The binder covered a patch of helices and a connecting loop on its target, a bacterial LAGLIDADG homing endonuclease domain-containing protein. On this surface, isoleucine, leucine, alanine and proline side chains lay among charged and polar ones.

Target sequence: MNGYNTPALKRDLANYFSGYVDGEGCFSVSFSKRPKLLVGWEVKPSFCVGQNYDRREVLDLMMSYFGCGHIRRDWGDRTLKYEVRKLDDLLKKVIPHFIEFPLKSAKQKDFLRFAEICQKISKLEHRKKETLRKIMRDAYTMNGSGKRKRPLETLISSLEKKI

The binder was a nanobody of 118 residues, starting from this sequence: EVQLVESGGGLVQPGGSLTLSCAASGSGVTVENAAWYRQAPGKKRELVAGIYGESFILYADSVKGRFTISRDNAKNSVYLQMNSLRAEDTAVYYCAVLVDDGIPTRHWGQGTLVTVSS

In silico complex, binder last:
């Protein structure tokens, strides 16, 4: 029924996607101010793969393969993004794929940190200041932290004030 | 060269318990990213439990609550405690580790047979 009729074909496609994500994918954990929350912050894990507007075919195939997520237009860098943000989809569909078909670059360490944080969120550790502090420190080790909007100390200071 | 030595397999009654062990050796080898897989006759290999990095642990749905993975970094060993065993747990169990020698590569033990039968 689906397009993956043999184990060898499924394995080939799975390895292709891991290789594609090595080059074009990103595992990120971002933080948004939410003053009404007790800890004051929302934690937003995201798996994302970008491509030029005229090359969406791989993104469509990837979304079909994972069975989740959506494709959106990113106005900031003029690309299409395949993105998965729903925690249940990350834990049940995305993370298991990369456990079985690991990345072959330094991104593998970022993935493992990402997976750990997603699991902590599922255990509600993001709702307690002490465990959220750990999540923030761990997230800031990912991707060389060069694209963060705020310094880590800004987040940590904000948690201390929400006593 | 990476070597993984599994032990602890055998014949056990339904409802019983068994502990599998895997000792890793070789230059630069650690059990920081380690897992147990199994393969029953006529079935494809499946992940049973994995322990990765600082605290990420993953279990197959079929073993959650019954199996516990652990490791001892000092002994370079990983363990699988199997409780409440069922006939469908019968399989060859394989230890696997990811070794990061520039490129993360999965290495496999030779397997240990677990048979759950009356």
């Amino acid at each position: 029924m689906n397009g993956y009729n043999t184990p060898a074909l499924k394995r080939d496609l799975a390895n292709y996607f891991s290789g594609y994500v090595d080059g074009e994918g990103c595992f990120s954990v971002s933080f948004s101010k939410r003053p009404k929350l007790l800890v004051g912050w929302e934690v937003k894990p995201s798996f994302c793969v970008g491509q030029n507007y005229d090359r969406r075919e791989v993104l469509d195939l990837m979304m079909s393969y994972f069975g989740c997520g959506h494709i959106r237009r990113d106005w900031g860098d003029r690309t299409l993004k395949y993105e998965v943000r729903k925690l249940d989809d990350l834990l049940k569909k995305v993370i298991p794929h990369f456990i079985e078909f690991p990345l072959k670059s330094a991104k593998q360490k970022d993935f493992l940190r990402f997976a750990e944080i997603c699991q902590k969120i599922s255990k509600l550790e993001h709702r307690k200041k002490e465990t959220l502090r750990k999540i923030m420190r761990d997230a800031y080790t990912m991707n060389g932290s060069g694209k963060r909007k705020r310094p880590l100390e800004t987040l940590i200071s904000s948690l201390e004030k929400k006593i | 060269e990476v070597q993984l030595v599994e032990s602890g397999g055998g014949l056990v009654q339904p409802g019983g318990s068994l502990t599998l062990s895997c000792a890793a050796s070789g230059s630069g080898v650690t059990v920081e990213n380690a897992a147990w897989y199994r393969q029953a006759p006529g079935k494809k290999r499946e992940l049973v439990a994995g322990i990765y990095g600082e605290s990420f642990i993953l279990y197959a749905d079929s073993v959650k609550g019954r199996f516990t993975i652990s490791r001892d970094n000092a002994k370079n060993s990983v363990y699988l405690q199997m409780n409440s065993l069922r006939a469908e747990d019968t399989a060859v169990y394989y230890c696997a580790v990811l070794v990061d020698d520039g490129i993360p590569t999965r290495h496999w033990g030779q397997g240990t047979l677990v048979t759950v039968s009356s």

Residues are numbered sequentially along each chain, not by an antibody convention. The binder's CDR2 loop lay against the target helices, and CDR3 met the target loop around P102 and K104. All structures, and all gains, losses and neutral effects, were computed rather than measured. Each step made replacements in the reference, the best design up to that point, and they were carried forward only if the variant became the new reference.

## Step 1: P104→D

P104→D, placed in the starting design, was predicted to be unfavorable to binding. The CDR3 proline had rested against target K104 and shared a backbone hydrogen bond with it. Aspartate only grazed target L103, K104 and Q108, although binder I103 picked up a backbone bond to K104. No salt bridge formed with the lysine, so lost packing probably went uncompensated.

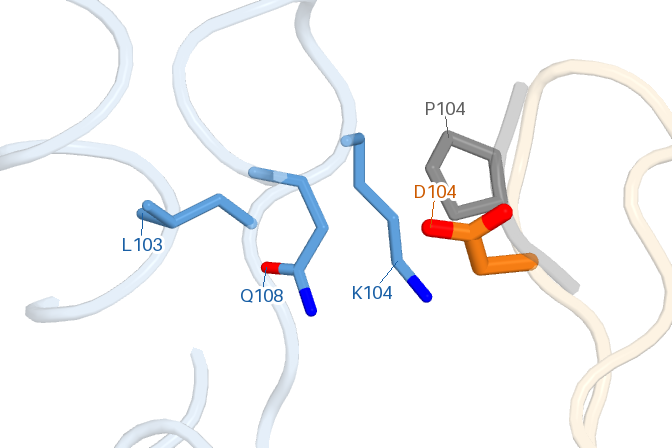
P104→D is shown with the old side chain in gray, the new one in orange, and target L103, K104 and Q108 in blue. Each close-up shows one of several predicted models, with close polar atoms joined by dashes; the discussion ignores those that don't recur across predictions.

## Step 2: E54→H and P104→D

Together, E54→H and P104→D likely disfavored complex formation in the model. In CDR2, E54 had formed salt bridges with target R113 and K134, despite lying near the acidic E116 and D138. Histidine merely brushed target E116, binder S55 lost a hydrogen bond to that residue, and binder D104 again made little contact. Because P104→D was unfavorable alone, the cost of losing the salt bridges remained uncertain.

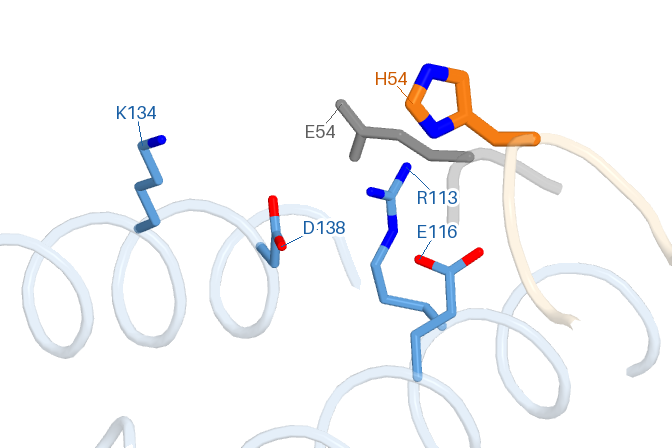
E54→H is shown with target R113, E116, K134 and D138.

## Step 3: N33→D and Y52→H

The variant with N33→D and Y52→H was predicted to bind less strongly than the reference. Position 33, in CDR1, made only glancing contact with target L112 before and after. In CDR2, tyrosine had covered target I99 and L112, whereas histidine reached only I99, and binder S55 lost a hydrogen bond to target E116. Reduced hydrophobic coverage was a plausible cause, though neither replacement was isolated.

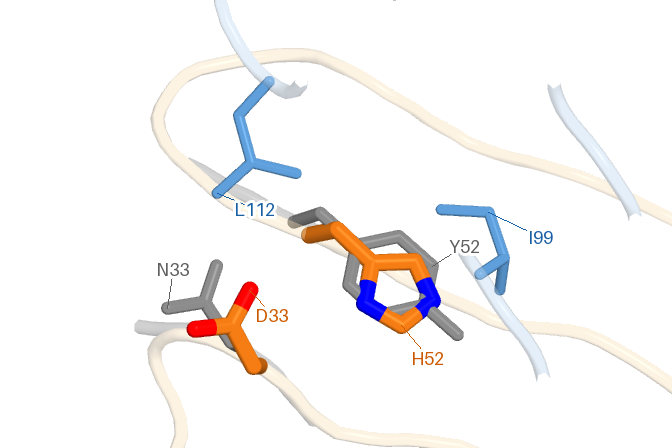
Y52→H and N33→D are shown with target I99 and L112.

## Step 4: I103→T

I103→T appeared inconsequential for predicted binding. Both side chains at this CDR3 position lay against target K104. Threonine is branched like isoleucine, and apparently preserved enough of the contact despite being smaller and more polar. The reference kept isoleucine.

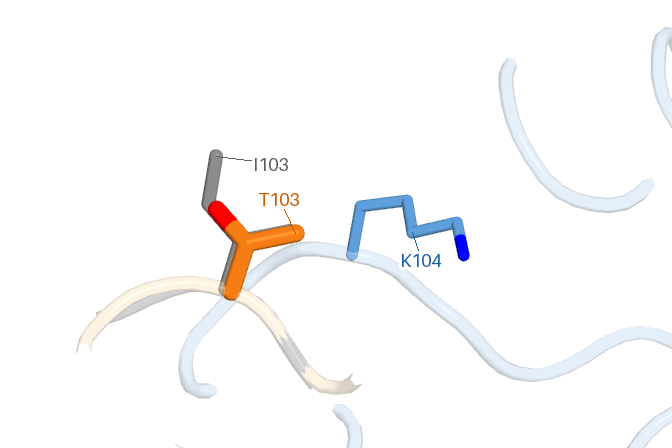
I103→T is shown beside target K104.

## Step 5: S55→R and F56→Q

S55→R with F56→Q was computed to disfavor complex formation severely. In CDR2, S55 had hydrogen-bonded to target E116, while F56 lay across target I95, I99, A115, E116 and Q119. The variant could not be placed reliably on the target, so its contacts were unknown. Either the bulky arginine or the loss of the ring could have disturbed the fit.

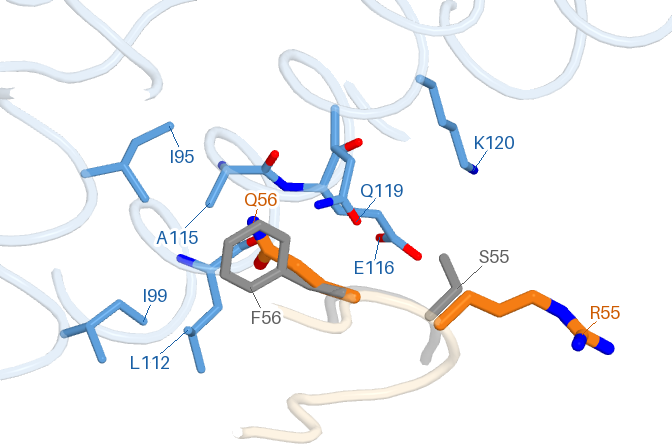
S55→R and F56→Q are overlaid on the reference pose, near target I99, A115, E116 and Q119.

## Step 6: I57→S and L98→F

The variant carrying I57→S and L98→F was expected to bind more weakly than the reference. Position 57, in CDR2, kept its backbone hydrogen bond to target Q119. In CDR3, leucine had rested on target P102, but phenylalanine found no stable contact. Hydrogen bonds from binder Y37 to target E100 and from binder P104 to target K104 also disappeared. This suggested a poorly accommodated ring, without excluding a cost from the serine.

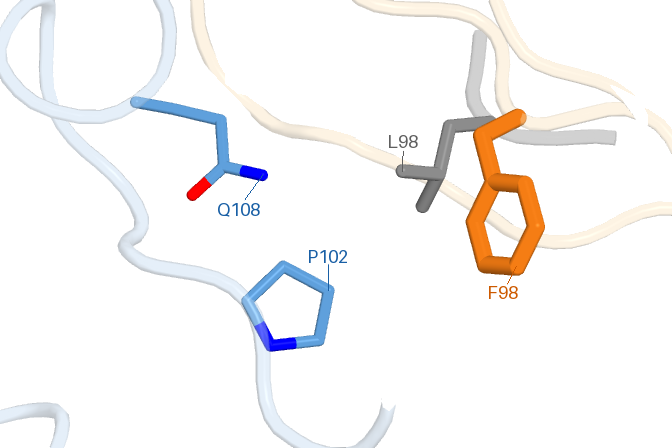
L98→F is shown with target P102 and Q108.

## Step 7: F56→R

F56→R, introduced alone, was predicted to be highly unfavorable to binding. No dependable bound arrangement emerged. Phenylalanine had covered a partly hydrophobic patch including target I95, I99 and A115, which may have been ill suited to a long, charged side chain.

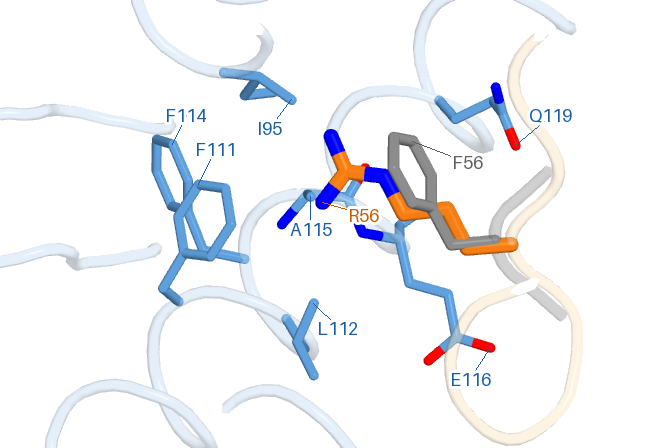
F56→R is overlaid on the reference pose, near target I95, L112, A115, E116 and Q119.

## Step 8: Y52→L

Y52→L likely disfavored formation of the modelled complex. Like histidine, leucine retained contact with target I99 but not L112, and binder S55 again lost a hydrogen bond to target E116. Hydrophobic character alone seemed insufficient without the reach to span both I99 and L112.

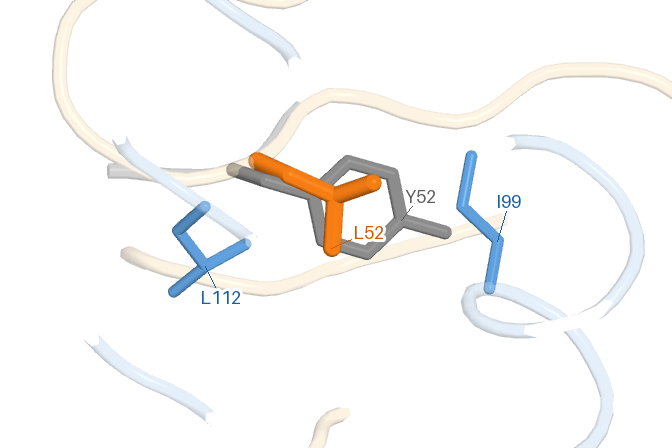
Y52→L is shown with target I99 and L112.

## Step 9: F56→W

The F56→W variant was predicted to bind far less strongly than the reference. Its position on the target was too uncertain to assign contacts. Since tryptophan preserved aromatic character, its greater bulk was a likely difficulty in the space beside target A115, E116 and Q119.

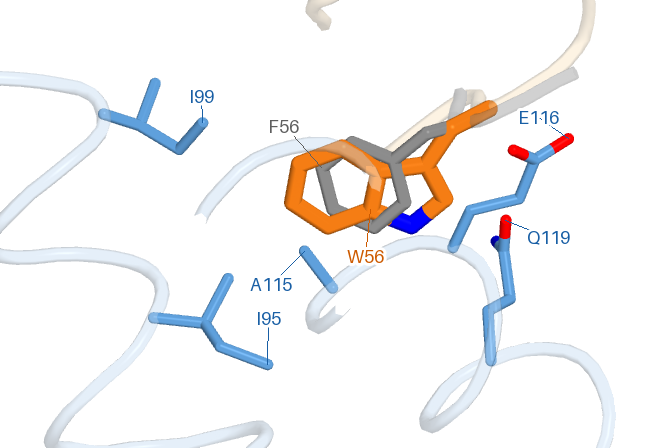
F56→W is shown with target I95, I99, A115, E116 and Q119.

## Step 10: Y52→W

Y52→W appeared favorable to predicted binding, and the variant became the reference. Tryptophan spanned target I99 and L112, as tyrosine had. Binder L98 gained contact with target Q108, while the framework residue Y37 lost its hydrogen bond to target E100. Taken with histidine and leucine, this suggested that a broad ring best covered the two hydrophobic side chains.

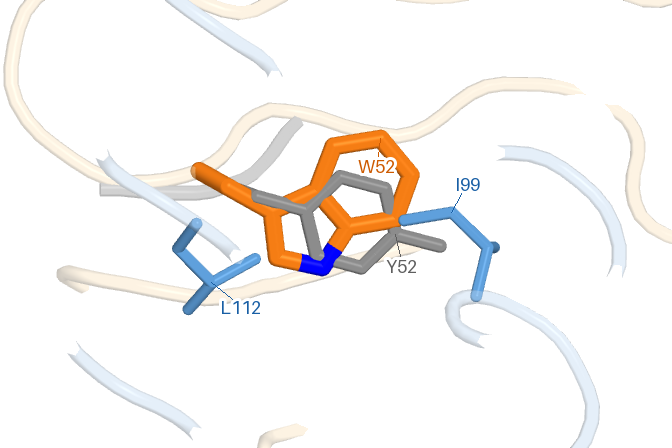
Y52→W is shown with target I99 and L112.

## Step 11: G53→L

G53→L likely favored complex formation in the model, and it joined W52 in the reference. Glycine at this CDR2 position had made no lasting contact. Leucine lay against target L112, R113 and E116, and binder E54 gained a backbone hydrogen bond to E116. Arginine and glutamate have nonpolar stems, so leucine probably extended the buried surface even among charged neighbors.

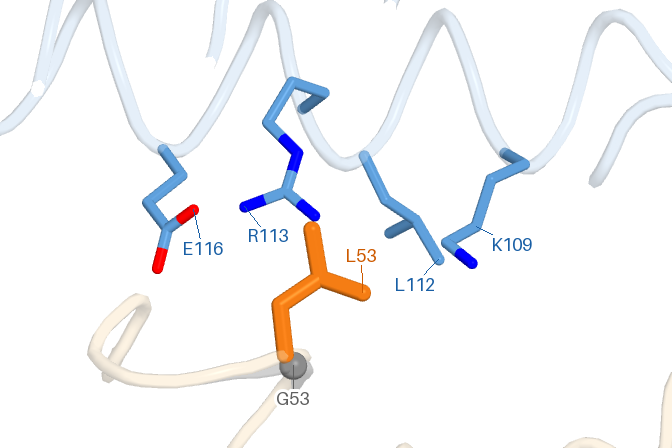
G53→L is shown with target K109, L112, R113 and E116.

## Step 12: L53→Y and R106→S

The variant with L53→Y and R106→S was computed to bind much more weakly than the reference. Tyrosine contacted and hydrogen-bonded to target R113, but gave up L112 and E116. In CDR3, R106 had bonded to the backbone of target I99 and E100 and rested on P102, and serine kept none of this. Two parts of the interface lost contacts, so the penalty could not be assigned to either alone.

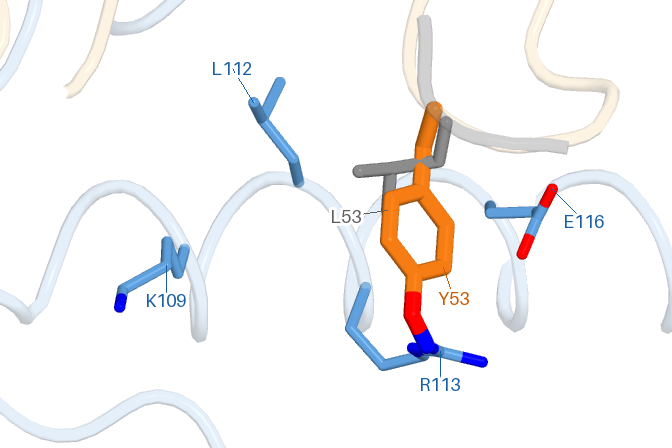
L53→Y is shown with target K109, L112, R113 and E116.

## Step 13: N33→P

N33→P, placed in the reference, was predicted to be strongly unfavorable to binding. A marginal contact with target L112 vanished, while binder F56 and I103 gained contacts with target I95 and K104, respectively. These changes did not explain so large a loss. Proline restricts the backbone and lacks an amide hydrogen, so it may have strained the nanobody itself.

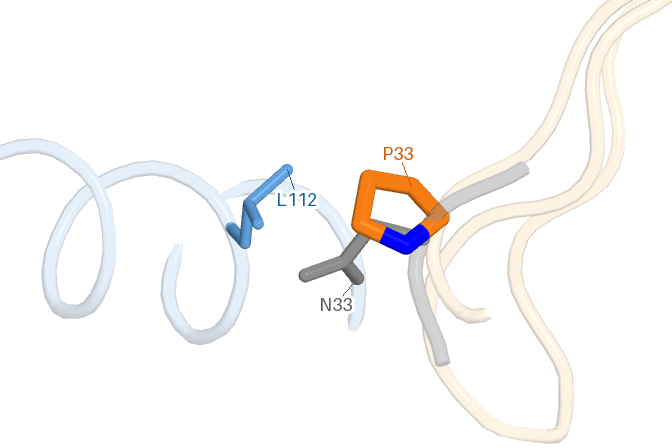
N33→P is shown beside target L112.

## Step 14: F56→N

F56→N likely left modelled complex formation about the same, and was not retained. Asparagine gave up the ring's contacts with target I99, A115 and Q119, but stayed against E116 and hydrogen-bonded to it. Binder E54 and S55 lost their backbone bonds to that glutamate, while binder N33, Y37 and K44 gained contacts with target L112, E100 and R11, respectively. These exchanges may have balanced, and a ring was evidently dispensable in this reference.

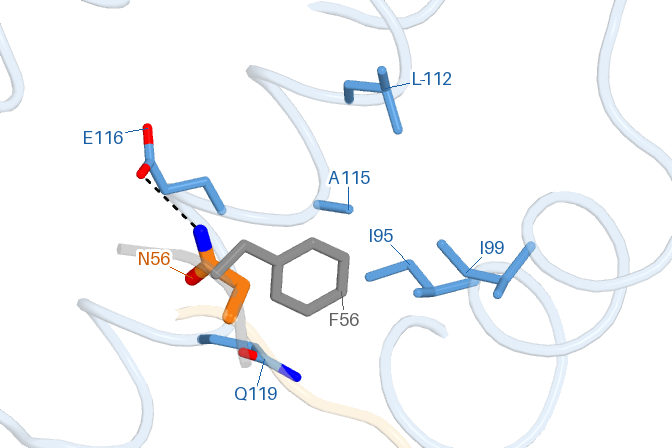
F56→N is shown with target I99, A115, E116 and Q119.

## Step 15: L58→I and D101→S

The variant with L58→I and D101→S was predicted to bind about as strongly as the reference, which stayed unchanged. In CDR2, leucine had skimmed target I99 and Q119, and isoleucine settled more closely on I99. Position 101, in CDR3, had no persistent target contact in either form. A conservative exchange paired with one outside the contact surface was consistent with a neutral result.

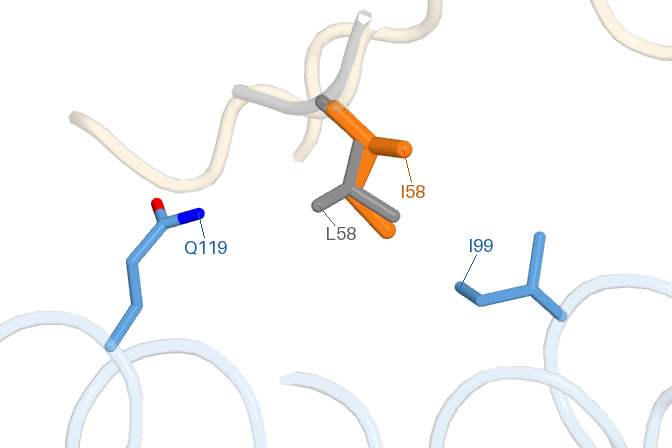
L58→I is shown with target I99 and Q119.

## Step 16: F56→L and P104→I

F56→L and P104→I together appeared favorable to predicted binding, and both entered the reference. Leucine kept contact with target A115, E116 and Q119, leaving I99 to binder L58. Isoleucine lay against target K104 and Q108, as proline had in the preceding reference, and added a hydrogen bond between its backbone and that of K104. Binder L98 lost its contact with target Q108.

Unlike proline, isoleucine has a backbone amide hydrogen to donate, which may have helped CDR3 pair with the target loop. Neither replacement was tested alone, however, so the gain belonged to the pair.

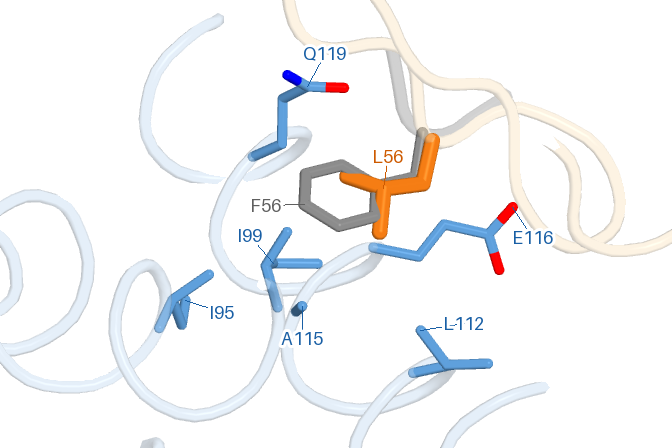
F56→L is shown with target I99, A115, E116 and Q119.

## Step 17: L53→G and L56→F

L53→G with L56→F likely disfavored the computed complex, and the reference kept both leucines. Phenylalanine regained target I99 as binder L58 lost it. Glycine gave up target L112 and R113, and binder E54 lost its backbone bond to target E116. The result agreed with the benefit of L53 in step 11, but did not establish whether leucine surpassed phenylalanine at position 56.

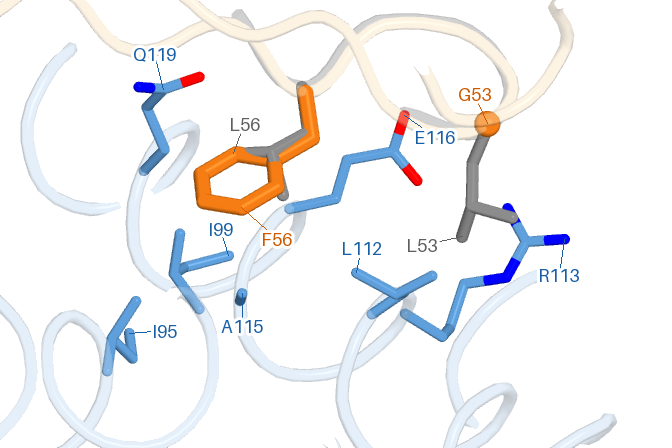
L53→G and L56→F are shown with target I99, L112, R113, A115, E116 and Q119.

## What the predictions favored

The best design was that of step 16, carrying Y52→W, G53→L, F56→L and P104→I. It was predicted to bind far better than the starting design, with a confidently modelled interface.

Final sequence: EVQLVESGGGLVQPGGSLTLSCAASGSGVTVENAAWYRQAPGKKRELVAGIWLESLILYADSVKGRFTISRDNAKNSVYLQMNSLRAEDTAVYYCAVLVDDGIITRHWGQGTLVTVSS

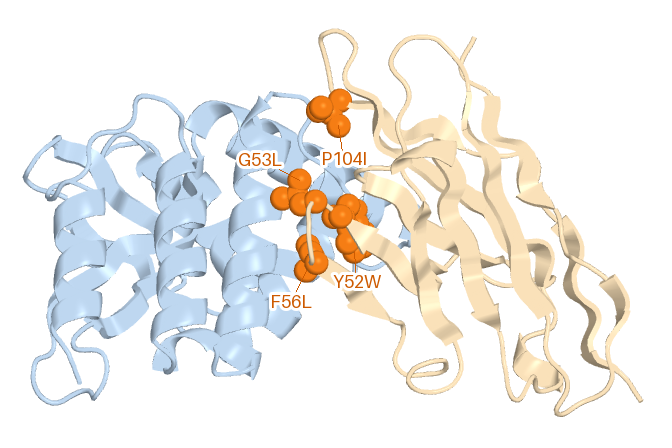
The final complex is shown with the target in pale blue, the binder in pale orange, and side chains that differ from the start as orange spheres.

Against the target helices, the predictions favored a broad aromatic side chain at binder position 52, spanning target I99 and L112, and leucine at 53, against target L112 and R113. Binder position 56 accepted leucine, phenylalanine or asparagine, suggesting that moderate size mattered more than aromaticity. Polar contacts bordered this packing: binder E54 paired with target R113 and K134, binder S55 bonded to target E116, and binder I57 made a backbone bond with target Q119.

Along the target loop, the favored design had isoleucine at binder position 104, combining nonpolar contact with a backbone bond to target K104. It also kept arginine at 106, which reached the backbone of target I99 and E100 and lay against P102.

The predictions argued against a smaller side chain at binder position 52, glycine at 53, arginine or tryptophan at 56, aspartate at 104 and proline at 33. They also suggested keeping binder E54, S55, L98 and R106, although that evidence came only from paired replacements.